Interviewer: What surface of the target, a DUF2262 domain-containing protein from Burkholderiales, does this nanobody cover?

Designer: A patch of helix, strand edge and loop, with exposed aromatic rings among charged side chains. The structures and binding effects we discuss are all computed, and none is measured.

Interviewer: The target sequence is: MDHPVLGRLEPDPQISGELAGSVTLNGATIELRIEPGEDTLEATLASASHAVTSLADLDARCRALAAAEFLGSYNSDWRFGARDQADGTTETFEKPLLDAAGFAAALQPVALDVRGARSLGLSYGDGDMFWGHWVRVGSFDGPGFEDTHVSLEG

The starting nanobody is: QVQLVESGGGLVQAGASLRLSCAASGSISDDDDYLMGWYRQAPGKQRELVAAIKEKKRMRNYADSVKGRFTISRDRAKNMVYLQMNSLKPEDTAVYYCNFLLFAEPFGEVSWGQGTQVTVSS

Predicted structure:
Amino acid sequence: MDHPVLGRLEPDPQISGELAGSVTLNGATIELRIEPGEDTLEATLASASHAVTSLADLDARCRALAAAEFLGSYNSDWRFGARDQADGTTETFEKPLLDAAGFAAALQPVALDVRGARSLGLSYGDGDMFWGHWVRVGSFDGPGFEDTHVSLEG
Amino acid sequence: QVQLVESGGGLVQAGASLRLSCAASGSISDDDDYLMGWYRQAPGKQRELVAAIKEKKRMRNYADSVKGRFTISRDRAKNMVYLQMNSLKPEDTAVYYCNFLLFAEPFGEVSWGQGTQVTVSS
Repeated sequence: MDHPVLGRLEPDPQISGELAGSVTLNGATIELRIEPGEDTLEATLASASHAVTSLADLDARCRALAAAEFLGSYNSDWRFGARDQADGTTETFEKPLLDAAGFAAALQPVALDVRGARSLGLSYGDGDMFWGHWVRVGSFDGPGFEDTHVSLEG
Repeated sequence: QVQLVESGGGLVQAGASLRLSCAASGSISDDDDYLMGWYRQAPGKQRELVAAIKEKKRMRNYADSVKGRFTISRDRAKNMVYLQMNSLKPEDTAVYYCNFLLFAEPFGEVSWGQGTQVTVSS
């Protein structure tokens, strides 16, 4: 289907009941996933349209929430590591300390998911901060993002 | 699809040791780029890193709270990952989960075990 705000939407080939599309965020194309769940398709598309209309602002808020949750553990834990060398020695390494702005800038948006009228989330590639895990910032009260959850996924 | 089964949890006194085991089943190629690790979750908290290993890159990482006390290791032949936990503290009480993450774009394929309870009494 073609939607005036969301663009082209097609049934997901692997997940029954889901629609897939794409949207633009700051010049980049990200995935869009639509799942009505227990709500109507119309209500779900309305929620998605609202989120997409303000997507740049939503993205900025989600990056700040992700930093509030995970900057500390990145700086204390995830940025460190050790690598075994071919000669049998071990070399430790560490990635740069980040502040909240640097953390937020390193996240790479990849997908917007919208489930029903009230649930949605942005998923971010980790910008090499969490060893390949990704970050999701979700809302349970629609695009207002007053009732949120931030998690490492993967 | 890789499946993971943890074992070795239990109730112990502070200062004791435990060894957790994670058995992986399914197809894992020697050429695959993946992360395996141990994570833990205490009640009311988010799941947190304990230790991780990137096998192909020969890299390891530990949370600061467990450095020097816990050791992650891998047995490729048996397709096992272990967590040796020494000098256990009450703060280590949590459900411990094994994780397997196969790297792919844009997201990897993930497997988690069901978890094994570790309880450390004072």

How are the mutants compared?

Designer: Each is judged against its parent, the best design so far. Mutations are always in the binder, and numbering runs sequentially along each chain, without an antibody scheme.

Interviewer: Explain what histidine in place of Val110 does to binding.

Designer: It severely impairs predicted binding. This CDR3 valine rests against the target's last residue, Gly154, and the mutant has no reliable pose. A larger, polar ring may not fit there.

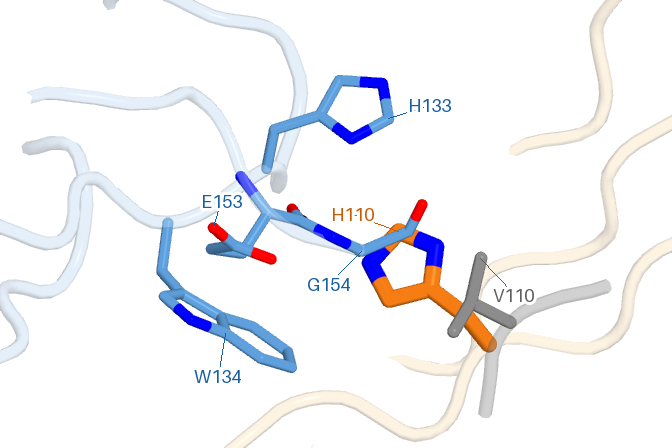
Histidine replacing Val110 near His133, Trp134 and Gly154, with the old side chain gray, the new one orange and target residues blue. These views use one predicted model apiece and draw its polar contacts as dashes; the text counts only contacts that most of the models share.

Interviewer: Will the target be bound less tightly with glutamate in place of Met59 and glycine in place of Phe107?

Designer: Yes, less tightly, by prediction. In CDR2, glutamate keeps methionine's packing on the target's Arg83, Phe93 and Trp131, adding a salt bridge to Arg83. In CDR3, phenylalanine covers the target's Val110, Ala111, Ser123 and Trp134, whereas glycine only grazes Trp134. The binder's Pro106 and Val110 now meet that tryptophan, but probably cannot replace the ring.

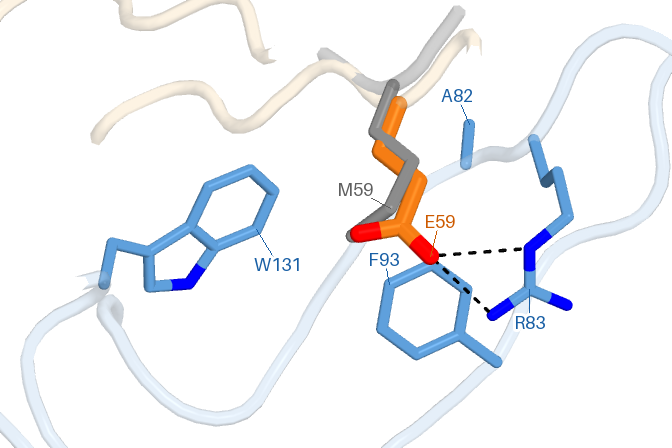
Glutamate replacing Met59 near target residues Arg83, Phe93 and Trp131.

Interviewer: Do arginine in place of Leu101 and alanine in place of Phe107 disrupt association?

Designer: Yes, predicted association is badly disrupted, and no dependable pose emerges. Leu101, in CDR3, lies against the target's Gly132, His133 and Gly154. Burying a charge there or shrinking the phenylalanine could each be responsible.

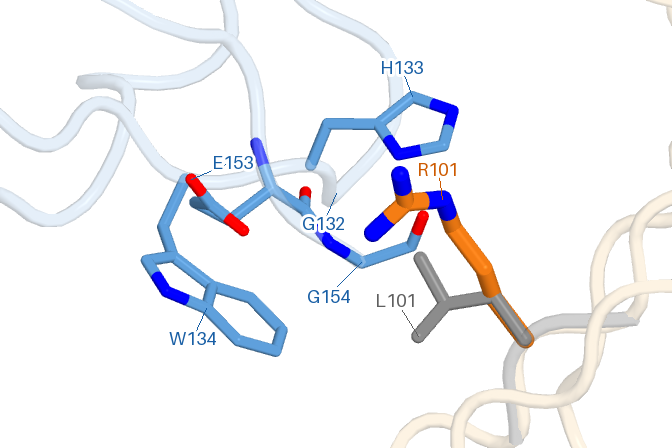
Arginine replacing Leu101, overlaid on the parent's pose, near target residues Gly132, His133 and Gly154.

Interviewer: Is it true that arginine in place of Met59 would leave binding unaffected?

Designer: No, predicted binding drops steeply, with no settled pose. Methionine packs against the target's Arg83, so a second positive charge is plausibly repelled.

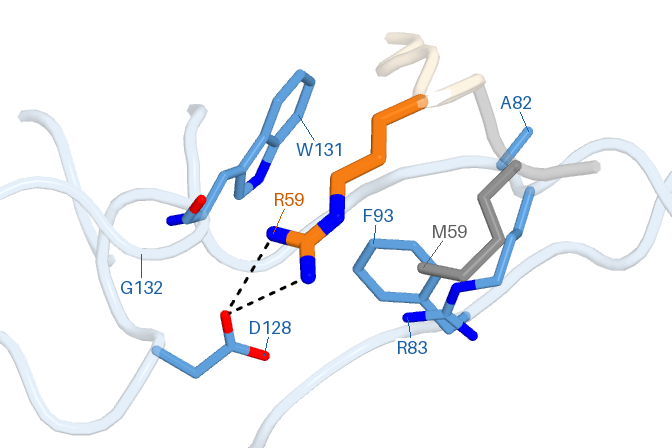
Arginine replacing Met59 near target residues Arg83, Phe93 and Trp131.

Interviewer: Say we put tyrosine in place of Asn99 and isoleucine in place of Gly108. Gain, loss or no real change?

Designer: A large predicted loss, leaving the pose uncertain. Both sit in CDR3, where Asn99 hydrogen-bonds to the backbone of the target's Gly154 and Gly108 brushes its Trp134. Either bulkier replacement might crowd the interface.

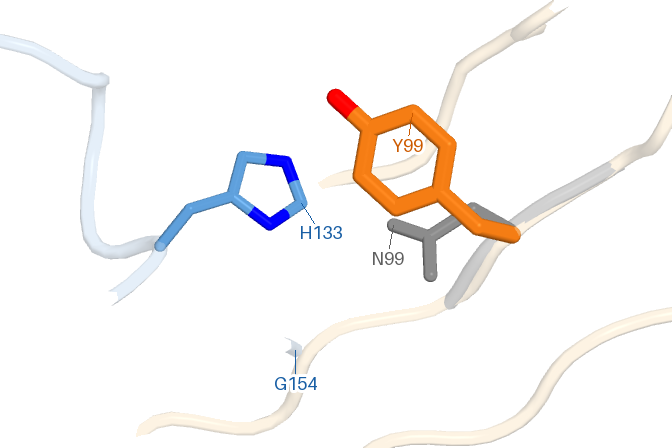
Tyrosine replacing Asn99, overlaid on the parent's pose, near target residues His133 and Gly154.

Interviewer: What do aspartate in place of Asn99 and histidine in place of Phe103 do?

Designer: They greatly impair predicted binding, and the mutant cannot be placed with confidence. Aspartate lacks asparagine's hydrogen-bond donor, while histidine makes the CDR3 ring on the target's Trp131 and Gly132 more polar. Either could matter.

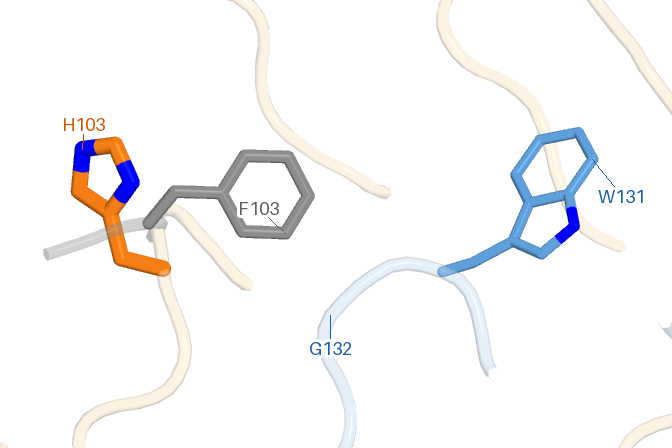
Histidine replacing Phe103, overlaid on the parent's pose, near target residues Trp131 and Gly132.

Interviewer: Is the target held less tightly with glutamine in place of Gly108?

Designer: Yes, far less tightly in the prediction, without a trustworthy pose. Glycine's faint contact with the target's Trp134 hardly explains that. Perhaps CDR3 needs its backbone freedom or small size.

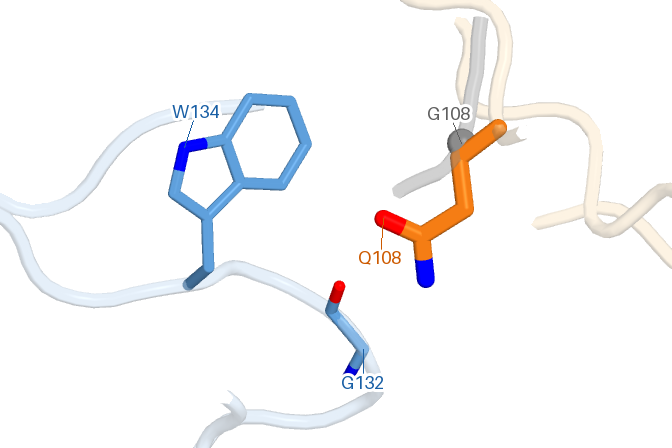
Glutamine replacing Gly108, overlaid on the parent's pose, near target residues Gly132 and Trp134.

Interviewer: Do aspartate in place of Arg58 and tryptophan in place of Asn61 disrupt association?

Designer: Yes, the modelled association is severely disrupted, with no clear pose. In CDR2, Arg58 hydrogen-bonds to the backbone of the target's Asp84, where another acid may be repelled. Asn61 bonds to the backbone of the target's Asp77 and Phe80 and touches Trp131, in a space possibly too small for tryptophan.

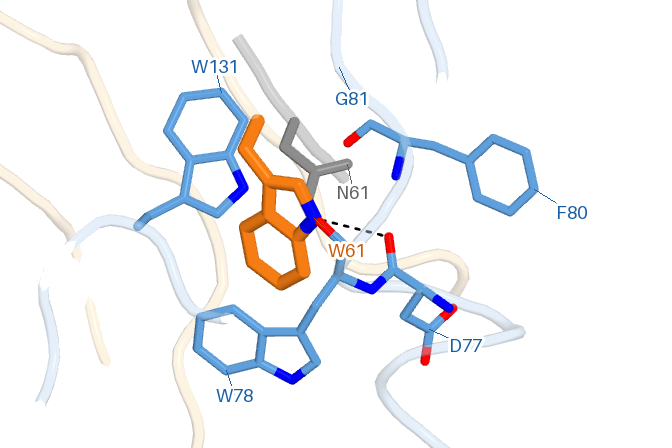
Tryptophan replacing Asn61 near target residues Asp77, Phe80 and Trp131.

Interviewer: Would glutamate in place of Met59, alone, leave binding unaffected?

Designer: No, predicted binding rises, and this becomes the parent. Glutamate preserves the packing and pairs with the target's Arg83, a likely source of the gain. The binder's Lys54 also bridges to the target's Asp128, though it nears the target's Lys95, and the binder's Leu35 leaves His133. This points to Gly107 as the liability in the earlier double mutant.

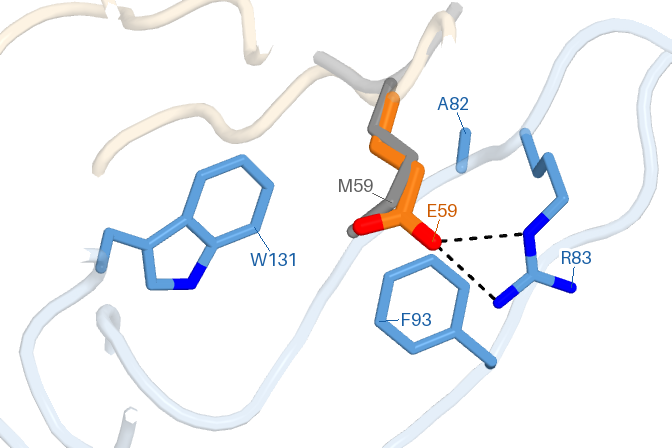
Glutamate replacing Met59 near target residues Ala82, Arg83, Phe93 and Trp131.

Interviewer: With histidine in place of Lys54 and tyrosine in place of Phe107, is there gain, loss or no real change?

Designer: A heavy predicted loss, with the pose unresolved. Histidine, mostly neutral, is a poor substitute for the CDR2 lysine that pairs with the target's Asp128 and packs on Trp131. Tyrosine brings a hydroxyl to a largely nonpolar patch. Their effects cannot be separated.

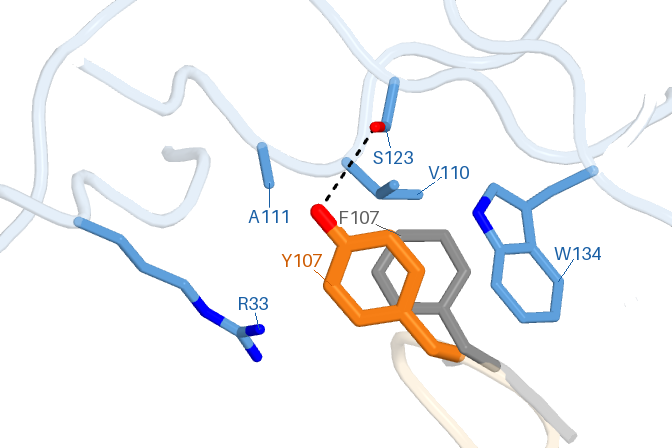
Tyrosine replacing Phe107 near target residues Val110, Ala111, Ser123 and Trp134.

Interviewer: Explain what arginine in place of Phe103 does.

Designer: It sharply impairs predicted binding. Phenylalanine packs on the target's Gly132, which arginine scarcely reaches, and the binder's Lys54 loses its salt bridge. A flat, nonpolar ring probably suits that exposed backbone better.

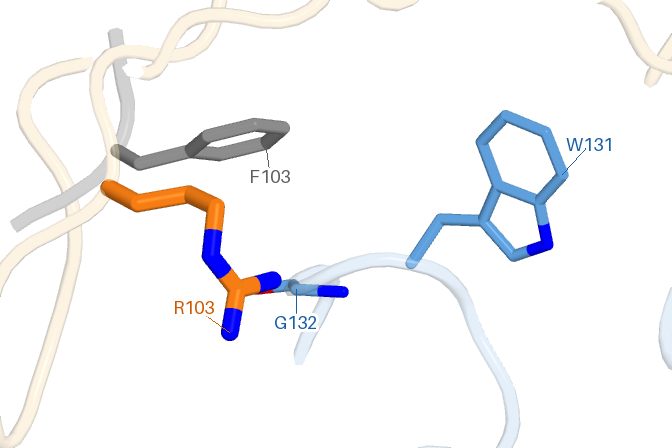
Arginine replacing Phe103 near target residues Trp131 and Gly132.

Interviewer: Will binding be looser with lysine in place of Leu101 and glutamine in place of Phe107?

Designer: Yes, it is predicted to be much looser. Lysine hydrogen-bonds to the target's Gly132 backbone but gives up leucine's packing on His133 and Gly154. Glutamine bonds to the target's Arg33 and retains only Trp134 from the old patch. The binder's framework residues Tyr39 and Gln46 also lose the target's Trp78 and Glu69, respectively. New polar bonds apparently do not repay the lost packing.

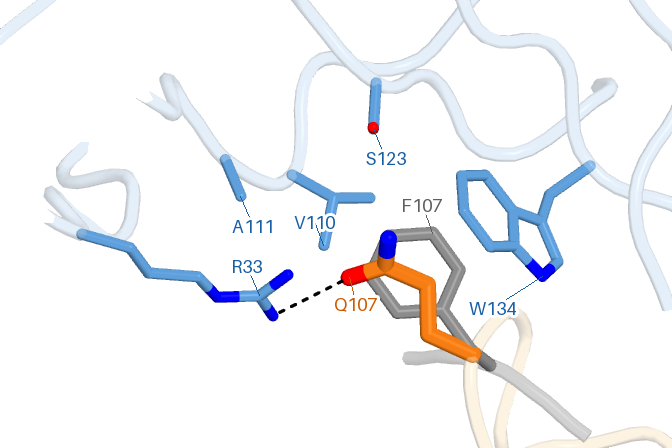
Glutamine replacing Phe107 near target residues Arg33, Val110 and Trp134.

Interviewer: Does arginine in place of Lys54 disrupt association?

Designer: Yes, predicted association weakens. Arginine still packs on the target's Trp131 and avoids Lys95, but misses the Asp128 salt bridge, while the binder's Leu101 slips off Gly154. Geometry seems to matter as well as charge.

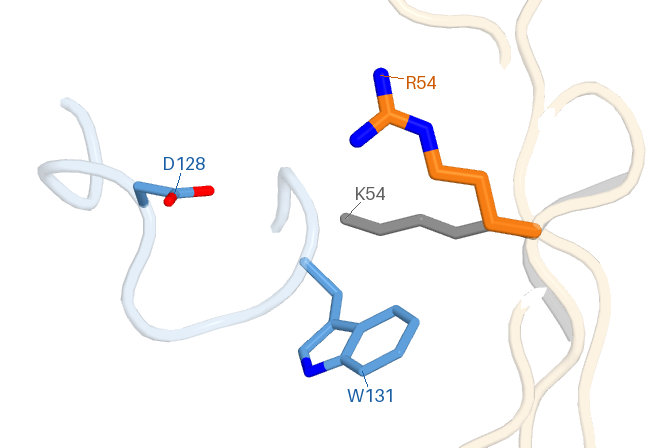
Arginine replacing Lys54 near target residues Asp128 and Trp131.

Interviewer: Is binding unaffected by arginine in place of Pro106?

Designer: No, computed binding falls a long way. This CDR3 proline just skims the target's Glu31. Arginine forms a salt bridge there, while the binder's Lys54 loses its own. That trade hardly explains the drop; proline may be holding the loop in shape.

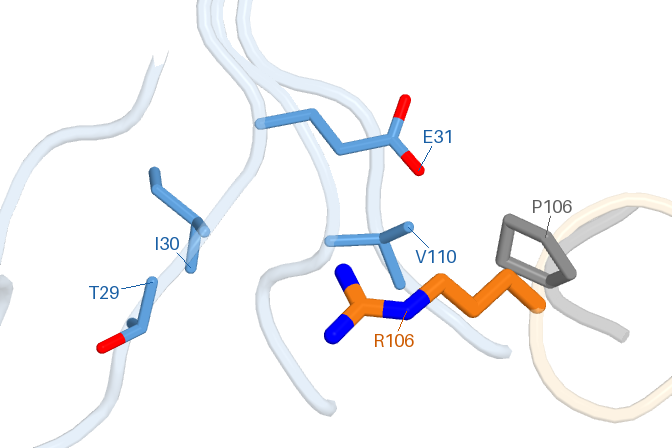
Arginine replacing Pro106 near target residues Glu31 and Val110.

Interviewer: Say we put leucine in place of Arg60 and lysine in place of Asn61. Gain, loss or no real change?

Designer: A large predicted loss. In CDR2, leucine keeps the backbone bond to the target's Ala82 but forfeits arginine's salt bridge to Asp84. Lysine retains asparagine's bonds, pairs with the target's Asp77 and packs on Trp78. However, the binder's Tyr39, Gln46 and Asp64 lose their respective contacts with Trp78, Glu69 and the Asp77 backbone, suggesting a shift along the helical side.

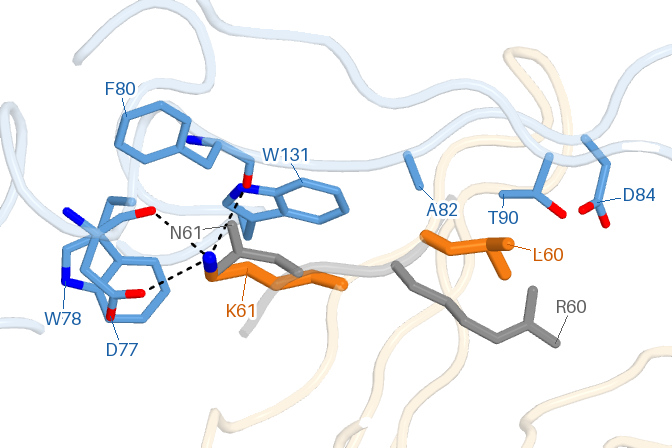
Leucine replacing Arg60 and lysine replacing Asn61 near target residues Asp77, Trp78, Ala82 and Asp84.

Interviewer: What do aspartate in place of Glu59 and tyrosine in place of Arg60 do?

Designer: They enhance predicted binding, and both pass into the new parent. Aspartate keeps the target's Phe93 and Trp131 but loses Arg83. Tyrosine preserves the Ala82 backbone bond, lies along Ala82, Arg83 and Asp84, and hydrogen-bonds to Asp84. The binder's Lys57 gains a backbone bond to Arg83, while its Arg58 and Asn61 each lose a hydrogen bond. Broader packing may outweigh two lost salt bridges, though neither mutation is isolated.

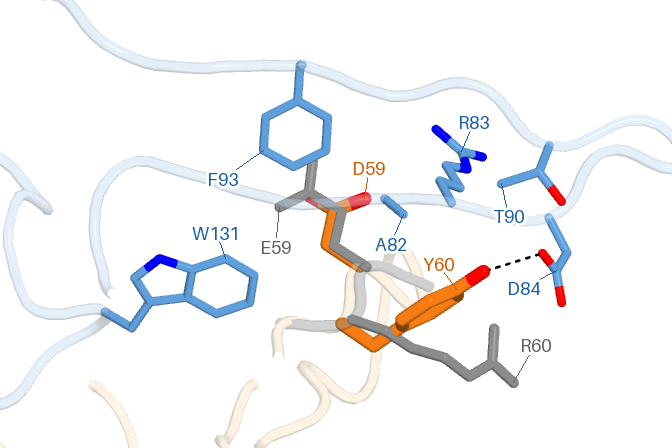
Aspartate replacing Glu59 and tyrosine replacing Arg60 near target residues Ala82, Arg83, Asp84, Phe93 and Trp131.

Interviewer: Is the target bound less tightly with isoleucine in place of Leu35?

Designer: Yes, less tightly as modelled. In this parent, the CDR1 leucine spans the target's Trp131 and His133. Isoleucine reaches only Trp131, perhaps because it branches nearer the backbone. The binder's Asn61 gains backbone contacts, but its Asn99 loses the bond to Gly154.

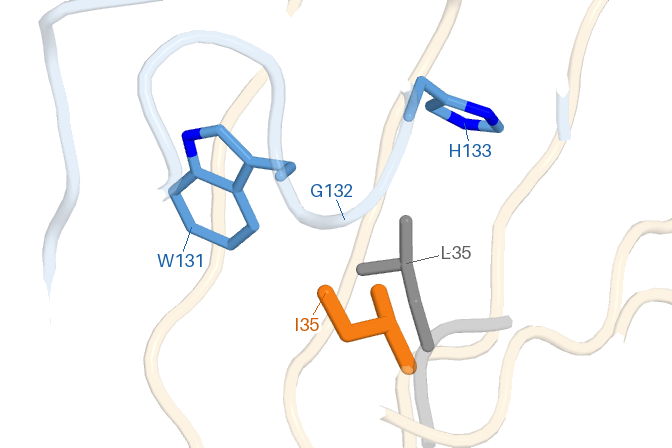
Isoleucine replacing Leu35 near target residues Trp131, Gly132 and His133.

Interviewer: Does serine in place of Asn61 disrupt association?

Designer: Yes, severely, according to the prediction. Serine keeps asparagine's contact with the target's Trp131 and adds Trp78 and a bond to the Phe80 backbone. Yet the binder's Tyr39, Gln46 and Leu101 come away from Trp78, Glu69 and Gly154, respectively. As with lysine here, local gains accompany wider losses, so asparagine may help seat the whole binder.

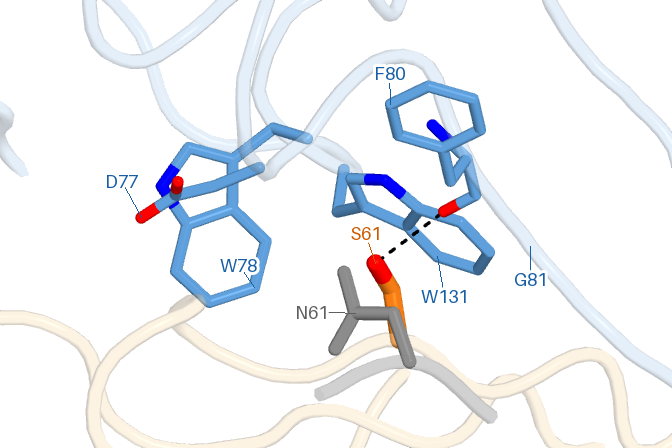
Serine replacing Asn61 near target residues Trp78, Phe80 and Trp131.

Interviewer: Which design comes out best overall?

Designer: The one with aspartate in place of Met59 and tyrosine in place of Arg60. It is predicted to bind far better than the start, with a confidently modelled interface.

Its sequence is: QVQLVESGGGLVQAGASLRLSCAASGSISDDDDYLMGWYRQAPGKQRELVAAIKEKKRDYNYADSVKGRFTISRDRAKNMVYLQMNSLKPEDTAVYYCNFLLFAEPFGEVSWGQGTQVTVSS

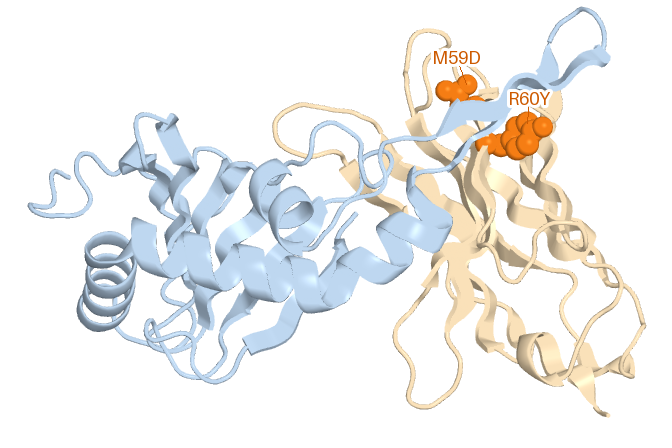
The final complex, with the target pale blue, the binder pale orange and the changed side chains as orange spheres.

Interviewer: What does this target want from a binder?

Designer: The predictions favor nonpolar cover for the target loop from Trp131 to His133, supplied by the binder's Leu35, Leu101 and Phe103, with binder Phe107 on the patch beside Trp134. In CDR2, they favor lysine at 54 for the target's Asp128, asparagine at 61, and an acid at 59, best as aspartate combined with Tyr60 along the target's strand edge.

They also favor keeping the binder's Asn99 and Val110 against the target's Gly154, and its Tyr39 and Gln46 against the target's Trp78 and Glu69. They disfavor positive charge at binder positions 59 and 103, replacing Pro106 or Gly108 with larger residues, and gaining a polar contact at the expense of packing elsewhere.